# Reading an antibody interface on a Sporosarcina glutaredoxin

A methionine, set in a glycine-rich loop, marked the site on our target, a glutaredoxin family protein from Sporosarcina. Facing it was an antibody Fv. Every structure and change in binding described here came from a computational model's predictions, and none was observed in an experiment.

The target sequence: MTPQATVYVSSTCTYCTMMTNYLDEQKISYETVNISLDQEAGKRLVKTTGQMGVPQTKLKDVWILGFDPEGVQKALHGEAQ

The starting Fv: VH: QVQLQQSGPRLVRPSQTLSLTCAISGDSNPDDIYFYSWIRQSPSRGLEWLGRTQDDPDYKNDYAVSVKSRITVNPDTSRNQFTLQLNSVTPEDTALYYCARTTFVNTPEKEEYKFYWGQGTLVTVSS VL: QSALTQPASVSGSPGQSITISCTGTSSDVWHLSYVNWYQQHPDKAPKVLLYELSKRASGVSSRFSGSKSGNTASLTISGLQAEDQADYHCSSYTPSLGEVFGGGTKLTVL

This is the structural model for those sequences.
Amino acid sequence: MTPQATVYVSSTCTYCTMMTNYLDEQKISYETVNISLDQEAGKRLVKTTGQMGVPQTKLKDVWILGFDPEGVQKALHGEAQ
Amino acid sequence: QVQLQQSGPRLVRPSQTLSLTCAISGDSNPDDIYFYSWIRQSPSRGLEWLGRTQDDPDYKNDYAVSVKSRITVNPDTSRNQFTLQLNSVTPEDTALYYCARTTFVNTPEKEEYKFYWGQGTLVTVSS
Amino acid sequence: QSALTQPASVSGSPGQSITISCTGTSSDVWHLSYVNWYQQHPDKAPKVLLYELSKRASGVSSRFSGSKSGNTASLTISGLQAEDQADYHCSSYTPSLGEVFGGGTKLTVL
Repeated sequence: MTPQATVYVSSTCTYCTMMTNYLDEQKISYETVNISLDQEAGKRLVKTTGQMGVPQTKLKDVWILGFDPEGVQKALHGEAQ
Repeated sequence: QVQLQQSGPRLVRPSQTLSLTCAISGDSNPDDIYFYSWIRQSPSRGLEWLGRTQDDPDYKNDYAVSVKSRITVNPDTSRNQFTLQLNSVTPEDTALYYCARTTFVNTPEKEEYKFYWGQGTLVTVSS
Repeated sequence: QSALTQPASVSGSPGQSITISCTGTSSDVWHLSYVNWYQQHPDKAPKVLLYELSKRASGVSSRFSGSKSGNTASLTISGLQAEDQADYHCSSYTPSLGEVFGGGTKLTVL
């Protein structure tokens, strides 16, 4: 089953943990991609979003930058785009 | 130690093209991700991001809406430099111009961002 | 004007803590978790103090800390020192506008 979100993280990232905890609380399924361990994924991420820092979350074809619960709710309800 | 050295004219006449160069010295790691940016500062506008590029021929540059019809930022990897060209300048383009490099270092042992700014070039646009 | 609003000036005495705010004017597109803070002394380029809201750049004192509440990011300087007298800028990234800076805050150390 395909997860609802993909969360790009690094090995030492407090806001990444806050974001995945939030997604857990909201019962949103996700997978993680650790760009510290997968540098090609990190390069593709930067090329895609223009942002270097993590977390970055793709949910329902919307990119959410940083720890952003409001952005998650807007993406779930179709208000972002 | 990484240093950004700016060069270019201090005075440009209206309607001409403003051209600035940022030369980079010091170590670089081909595995890191680099963004090269221009930012300007004036009393009336404060700090204003103008645009950025990457050292990747497939990267499409990002430009601020206010200048995107007039601006070009180009990397010059053979000379370890990047440039700003701003066409059709007016007195409103009078500002202190900065170049900047942002580096993303992302390995299992180390994650850090490194930020480097040039010294600034005051450009006056007047007849 | 700027989509990020900062107070024009703040002041404090040596040893005090002070806070500088940076408030987004449109909540729909502002990602205040990716706020950067810059210190700028007269005639110098801005220096990054904090990035990604609260991460300190290399060599930056732990006296500088960052946080947010709602649409407002805050820079807190504890143990205020004379050399902290400078201009302070915030910035954030938006998908539609790129990087956007606040108007800046002049900190005076009395």

Numbering is sequential along each chain. Antibody residues are labelled heavy or light, and all others belong to the target.

At the outset, that methionine, Met52, lay against heavy Phe104 and Tyr113. The heavy chain also met the helix bearing Lys43, Val46 and Lys47, while the light chain reached loop residue Gly53 and strand residue Leu65. Each variant was compared with its parent sequence, the best design up to that point.

## 1. Light Y34F

With light Y34F, predicted affinity increased greatly. In CDR-L1, the tyrosine had hydrogen-bonded to the backbone of Gly53 and Pro55. Phenylalanine gave up those bonds but stayed against Gly53 and Leu65. Why would that help? Perhaps burying the hydroxyl cost more than its bonds repaid. This became the parent sequence.

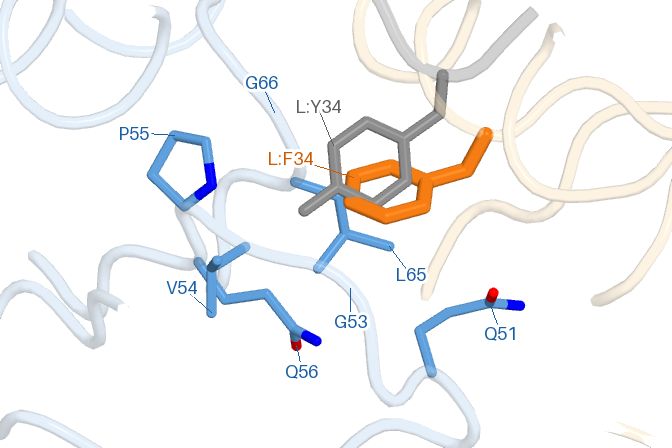
Light Y34F, with the old side chain gray, the new one orange, and target residues including Gly53, Pro55 and Leu65 blue. Dashes in these pictures mark polar contacts in a single prediction; the discussion ignores those that don't recur across predictions.

## 2. Heavy D31I, light F34K

Heavy D31I with light F34K sent computed binding sharply down. Heavy position 31 only grazed Lys43 either way. The new lysine reached Gln51 and Leu65 but left Gly53, so a charge replacing the nonpolar ring seemed the likelier cause.

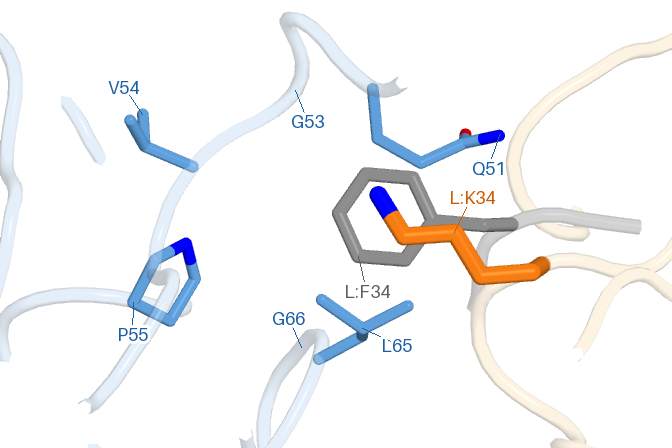
Light F34K beside Gln51, Gly53 and Leu65.

## 3. Heavy I33W

Heavy I33W was predicted to impair binding. In CDR-H1, isoleucine had rested on Lys43, Val46 and Lys47. Tryptophan hydrogen-bonded to Gln39, but the antibody shifted, and heavy positions 33, 54 and 59 lost hold of Lys47. The ring was probably too bulky.

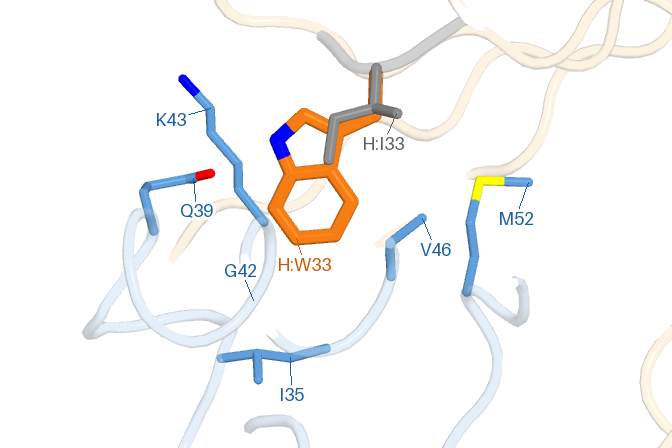
Heavy I33W near Gln39, Lys43 and Val46, with the old binder laid onto the new pose.

## 4. Heavy N106I and Y113I, light H31N

The variant combining heavy N106I and Y113I with light H31N was expected to be a stronger binder. In CDR-H3, heavy Ile106 reached beyond Met52 to Gln39, Lys43 and Val46, while heavy Ile113 touched Met52 without tyrosine's backbone hydrogen bond. Light Asn31 bonded to the Leu65 backbone. Broader nonpolar coverage of the helix may have helped, though no mutation was isolated. All three were carried forward.

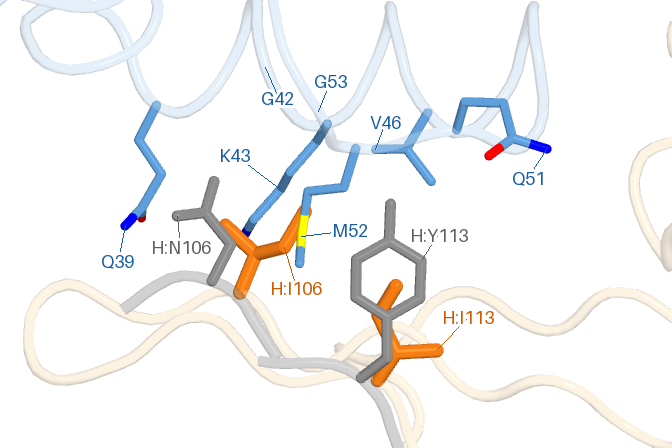
Heavy N106I and Y113I with Gln39, Lys43, Val46 and Met52.

## 5. Heavy I106V, light Y93T

Predicted affinity decreased with heavy I106V and light Y93T. The shorter valine kept Lys43 but no longer reached Val46 or Met52. In CDR-L3, threonine retained Gln51 and Leu65 and added a hydrogen bond to Gln51. Either smaller side chain could have buried less surface.

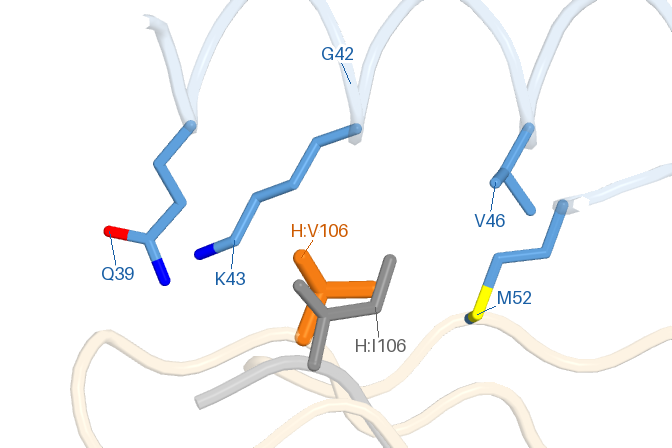
Heavy I106V facing Lys43, Val46 and Met52.

## 6. Light L53D and S96N

Computed binding went up with light L53D and S96N. Light position 53, in CDR-L2, had no lasting target contact before or after, and light position 96 stayed against Gln81. These contacts left the gain unexplained, although elsewhere light Ser33 now met Leu65 and light Phe34 met Val54. Both mutations were kept.

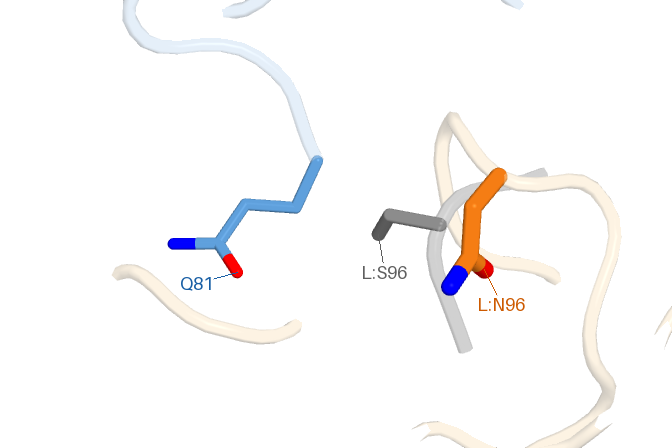
Light S96N next to Gln81.

## 7. Heavy Q54I, light F34Y

Together, heavy Q54I and light F34Y were expected to reduce affinity. In CDR-H2, isoleucine touched Lys47 but could not make glutamine's hydrogen bond to its backbone. The tyrosine bonded to the backbone of Val54 and Pro55, yet variant 1 suggested that its hydroxyl was a liability.

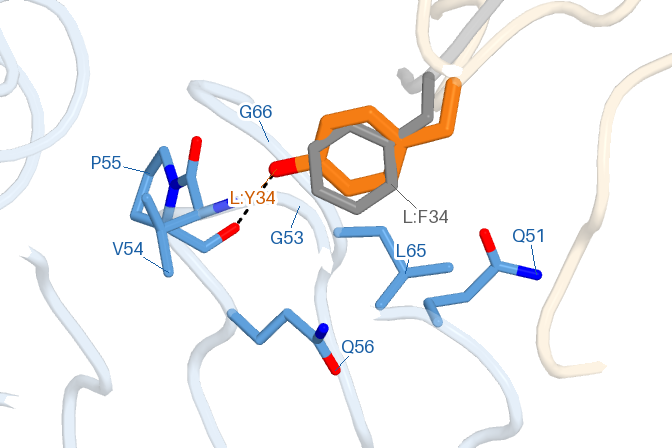
Light F34Y near Val54, Pro55 and Leu65.

## 8. Light W30G and N96S

Light W30G with N96S left predicted affinity about the same. The CDR-L1 tryptophan had covered Asp68, Glu70, Gly71 and Lys74, whereas glycine merely brushed Glu70. Serine let go of Gln81. Those contacts were perhaps dispensable, or offset by new ones elsewhere. The parent sequence stood.

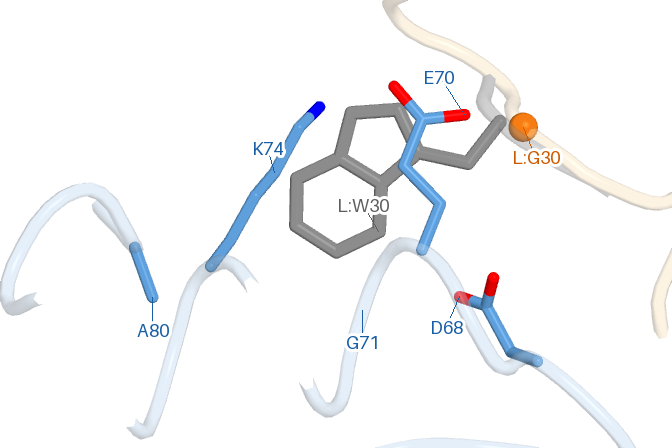
Light W30G with Asp68, Glu70 and Lys74.

## 9. Heavy I33V

Computed binding hardly moved with heavy I33V, which was not adopted. Valine lost Lys43 but held Val46 and Lys47, suggesting that a compact branched side chain sufficed on this helix.

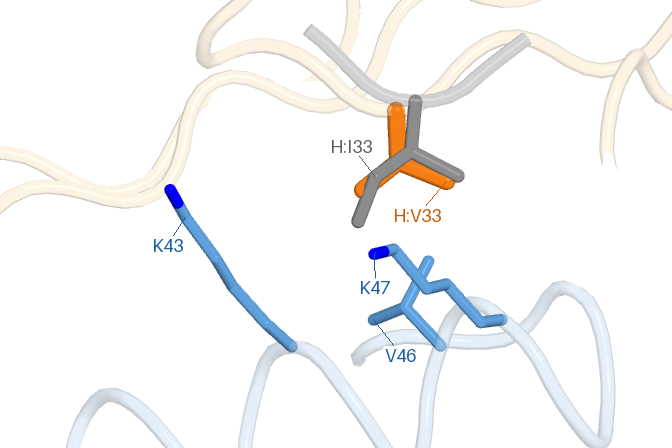
Heavy I33V beside Lys43, Val46 and Lys47.

## 10. Light F34S and E52M

With light F34S and E52M, the Fv was expected to be a weaker binder. Phenylalanine had spanned the surface from Gln51 and Gly53 to Leu65 and Gly66; serine offered only a hydrogen bond to Gln51. In CDR-L2, the new methionine met target Met52 but forfeited glutamate's bond to the Gly53 backbone. Either loss might have mattered.

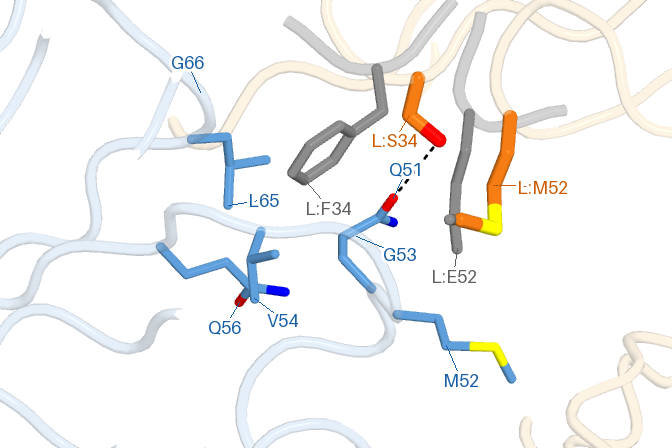
Light F34S and E52M with target Gln51, Met52, Gly53 and Leu65.

## 11. Light W30K and S33A

Light W30K plus S33A was predicted to improve binding. Lysine surrendered tryptophan's broad contact and only skimmed Glu70, while alanine stayed on Leu65 as serine had. The contacts offered no clear explanation, though a positive charge might suit the acidic surroundings, and a methyl group the leucine. Both entered the parent sequence.

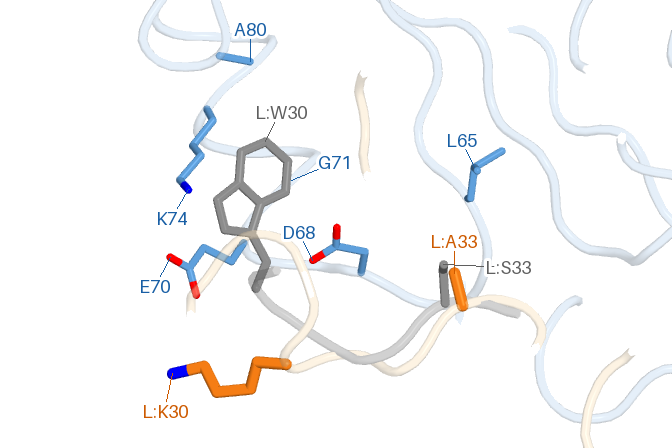
Light W30K and S33A near Leu65, Asp68 and Glu70.

## 12. Heavy I33F and Q54Y

Heavy I33F and Q54Y brought computed binding down. Phenylalanine lost Lys43, and tyrosine leaned on Lys47 without glutamine's backbone hydrogen bond. Salt bridges appeared elsewhere, to Lys47 and Glu70, but apparently could not compensate for a poorer fit along the helix.

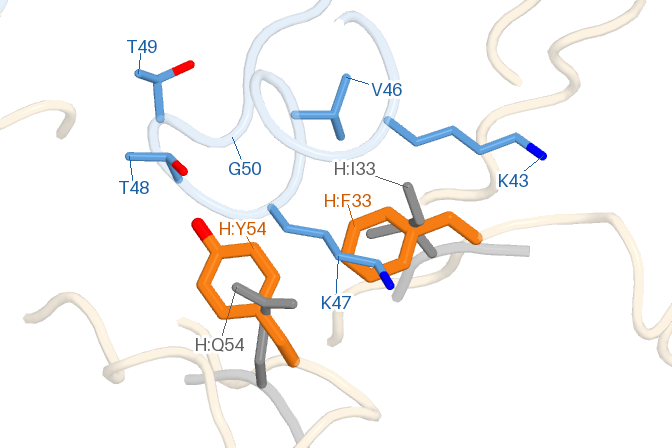
Heavy I33F and Q54Y along Lys43, Val46 and Lys47.

## 13. Heavy F35Y, F104Y and E111K

Heavy F35Y, F104Y and E111K left predicted affinity essentially unchanged. The new hydroxyls bonded to the target backbone, heavy Tyr35 at Val46, Lys47 and Gly50, and heavy Tyr104 at Gly50. Heavy position 111 touched Met52 with either charge. The added bonds may simply have replaced bonds to water. None of these mutations was retained.

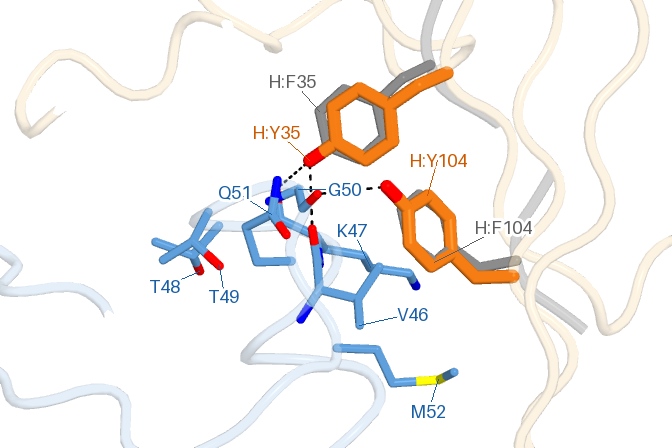
Heavy F35Y and F104Y with Val46, Lys47, Gly50 and Met52.

## 14. Heavy E112D, light E52D

Computed binding held steady with heavy E112D and light E52D, and neither was kept. Heavy position 112 remained at the fringe of Met52. Light Asp52 lost glutamate's bond to the Gly53 backbone, a loss that was perhaps minor, or balanced by a new salt bridge from light Lys30 to Glu70.

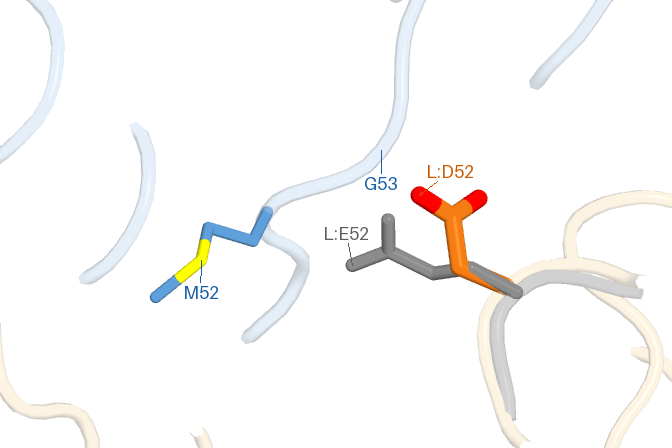
Light E52D beside target Met52 and Gly53.

## 15. Heavy I113R, light S27R and F34S

Heavy I113R with light S27R and F34S was expected to reduce affinity severely. Heavy Arg113 came away from Met52, and light Ser34 scarcely reached Gln51. Light Arg27 formed salt bridges with Asp68 and Glu70 but sat near the like-charged Lys74. The lost nonpolar contact probably outweighed any electrostatic gain.

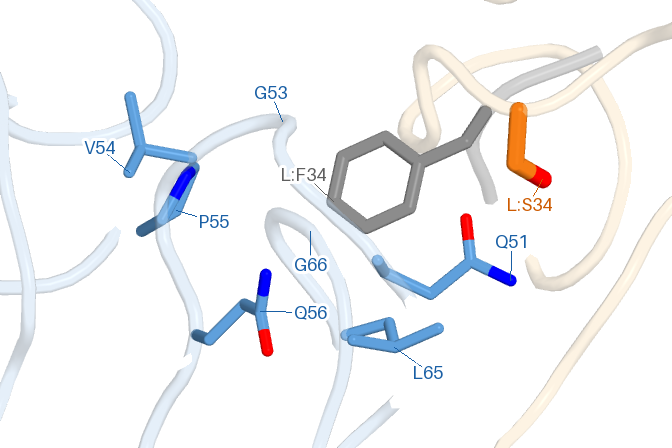
Light F34S among Gln51, Gly53, Val54 and Leu65.

## 16. Heavy Y59A

Heavy Y59A made little difference to predicted affinity. This CDR-H2 tyrosine had only grazed Lys47 and Thr48, so little seemed lost when alanine fell out of reach. The parent sequence was retained.

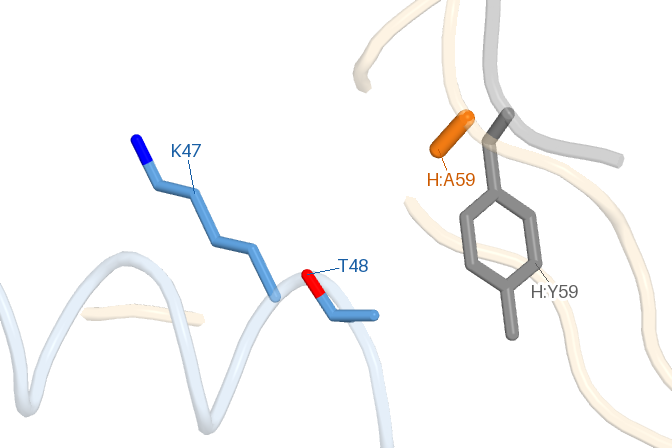
Heavy Y59A near Lys47 and Thr48.

## 17. Heavy F35Y, light F34I

Pairing heavy F35Y with light F34I was predicted to impair binding. Heavy Tyr35 made the same backbone bonds as in variant 13, where it seemed tolerated. Suspicion therefore fell on light Ile34, which kept Gln51 and Gly53 but lost Val54, Gln56, Leu65 and Gly66. Being nonpolar was apparently not enough without the ring's reach.

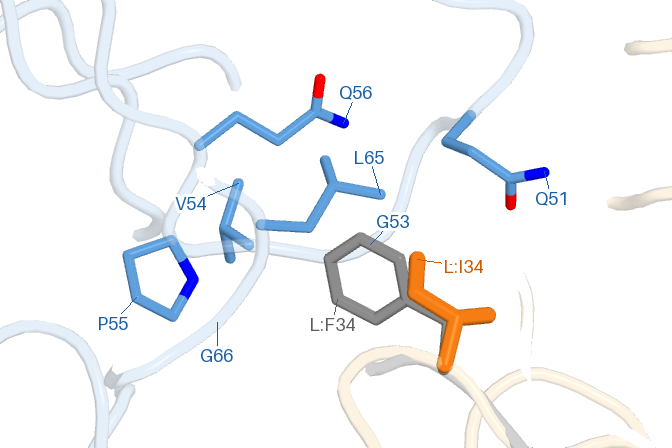
Light F34I with Gln51, Gly53, Gln56 and Leu65.

## 18. Light N31H

With light N31H, computed binding stayed about level. Histidine remained against Asp68 but lacked asparagine's bond to the Leu65 backbone, suggesting that this bond mattered little here. The mutation was not carried forward.

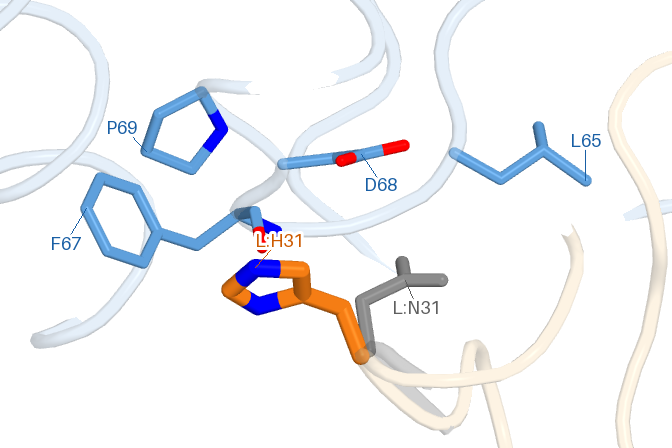
Light N31H beside Leu65 and Asp68.

## What the predictions favored

The best design overall was variant 11, expected to be a far stronger binder than the start, with a confidently modelled interface. It carried heavy N106I and Y113I, and light W30K, H31N, S33A, Y34F, L53D and S96N.

Its sequence: VH: QVQLQQSGPRLVRPSQTLSLTCAISGDSNPDDIYFYSWIRQSPSRGLEWLGRTQDDPDYKNDYAVSVKSRITVNPDTSRNQFTLQLNSVTPEDTALYYCARTTFVITPEKEEIKFYWGQGTLVTVSS VL: QSALTQPASVSGSPGQSITISCTGTSSDVKNLAFVNWYQQHPDKAPKVLLYEDSKRASGVSSRFSGSKSGNTASLTISGLQAEDQADYHCSSYTPNLGEVFGGGTKLTVL

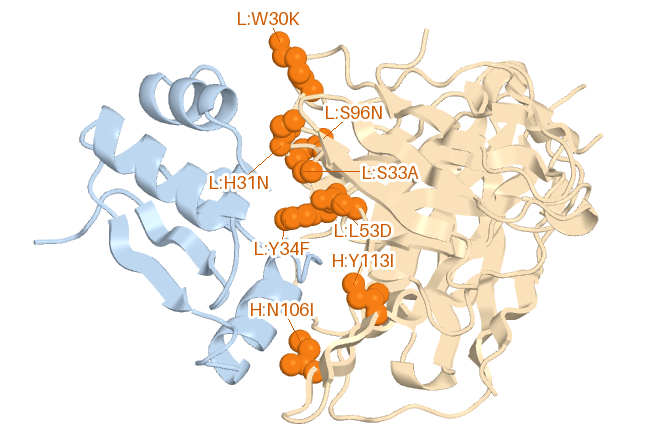
The whole final complex, with the target pale blue, the binder pale orange, and side chains that differ from the start as orange spheres.

So what did this target want? Most clearly, the predictions favored phenylalanine at light 34, bridging the Gly53 loop and the Leu65 strand. Around Met52 they favored largely nonpolar cover from heavy Phe104, Ile106 and Ile113, though these positions were only changed in combinations. Along the helix, they preferred a compact isoleucine or valine at heavy 33, and probably a glutamine at heavy 54 to bond with the Lys47 backbone. At the edge, light Lys30 with Ala33, and light Asp53 with Asn96, were favored as pairs.

The predictions argued against large rings at heavy 33, against a hydroxyl, a charge or a smaller side chain at light 34, and probably against arginine at heavy 113. Extra hydrogen bonds and salt bridges were no dependable substitute for a close nonpolar fit.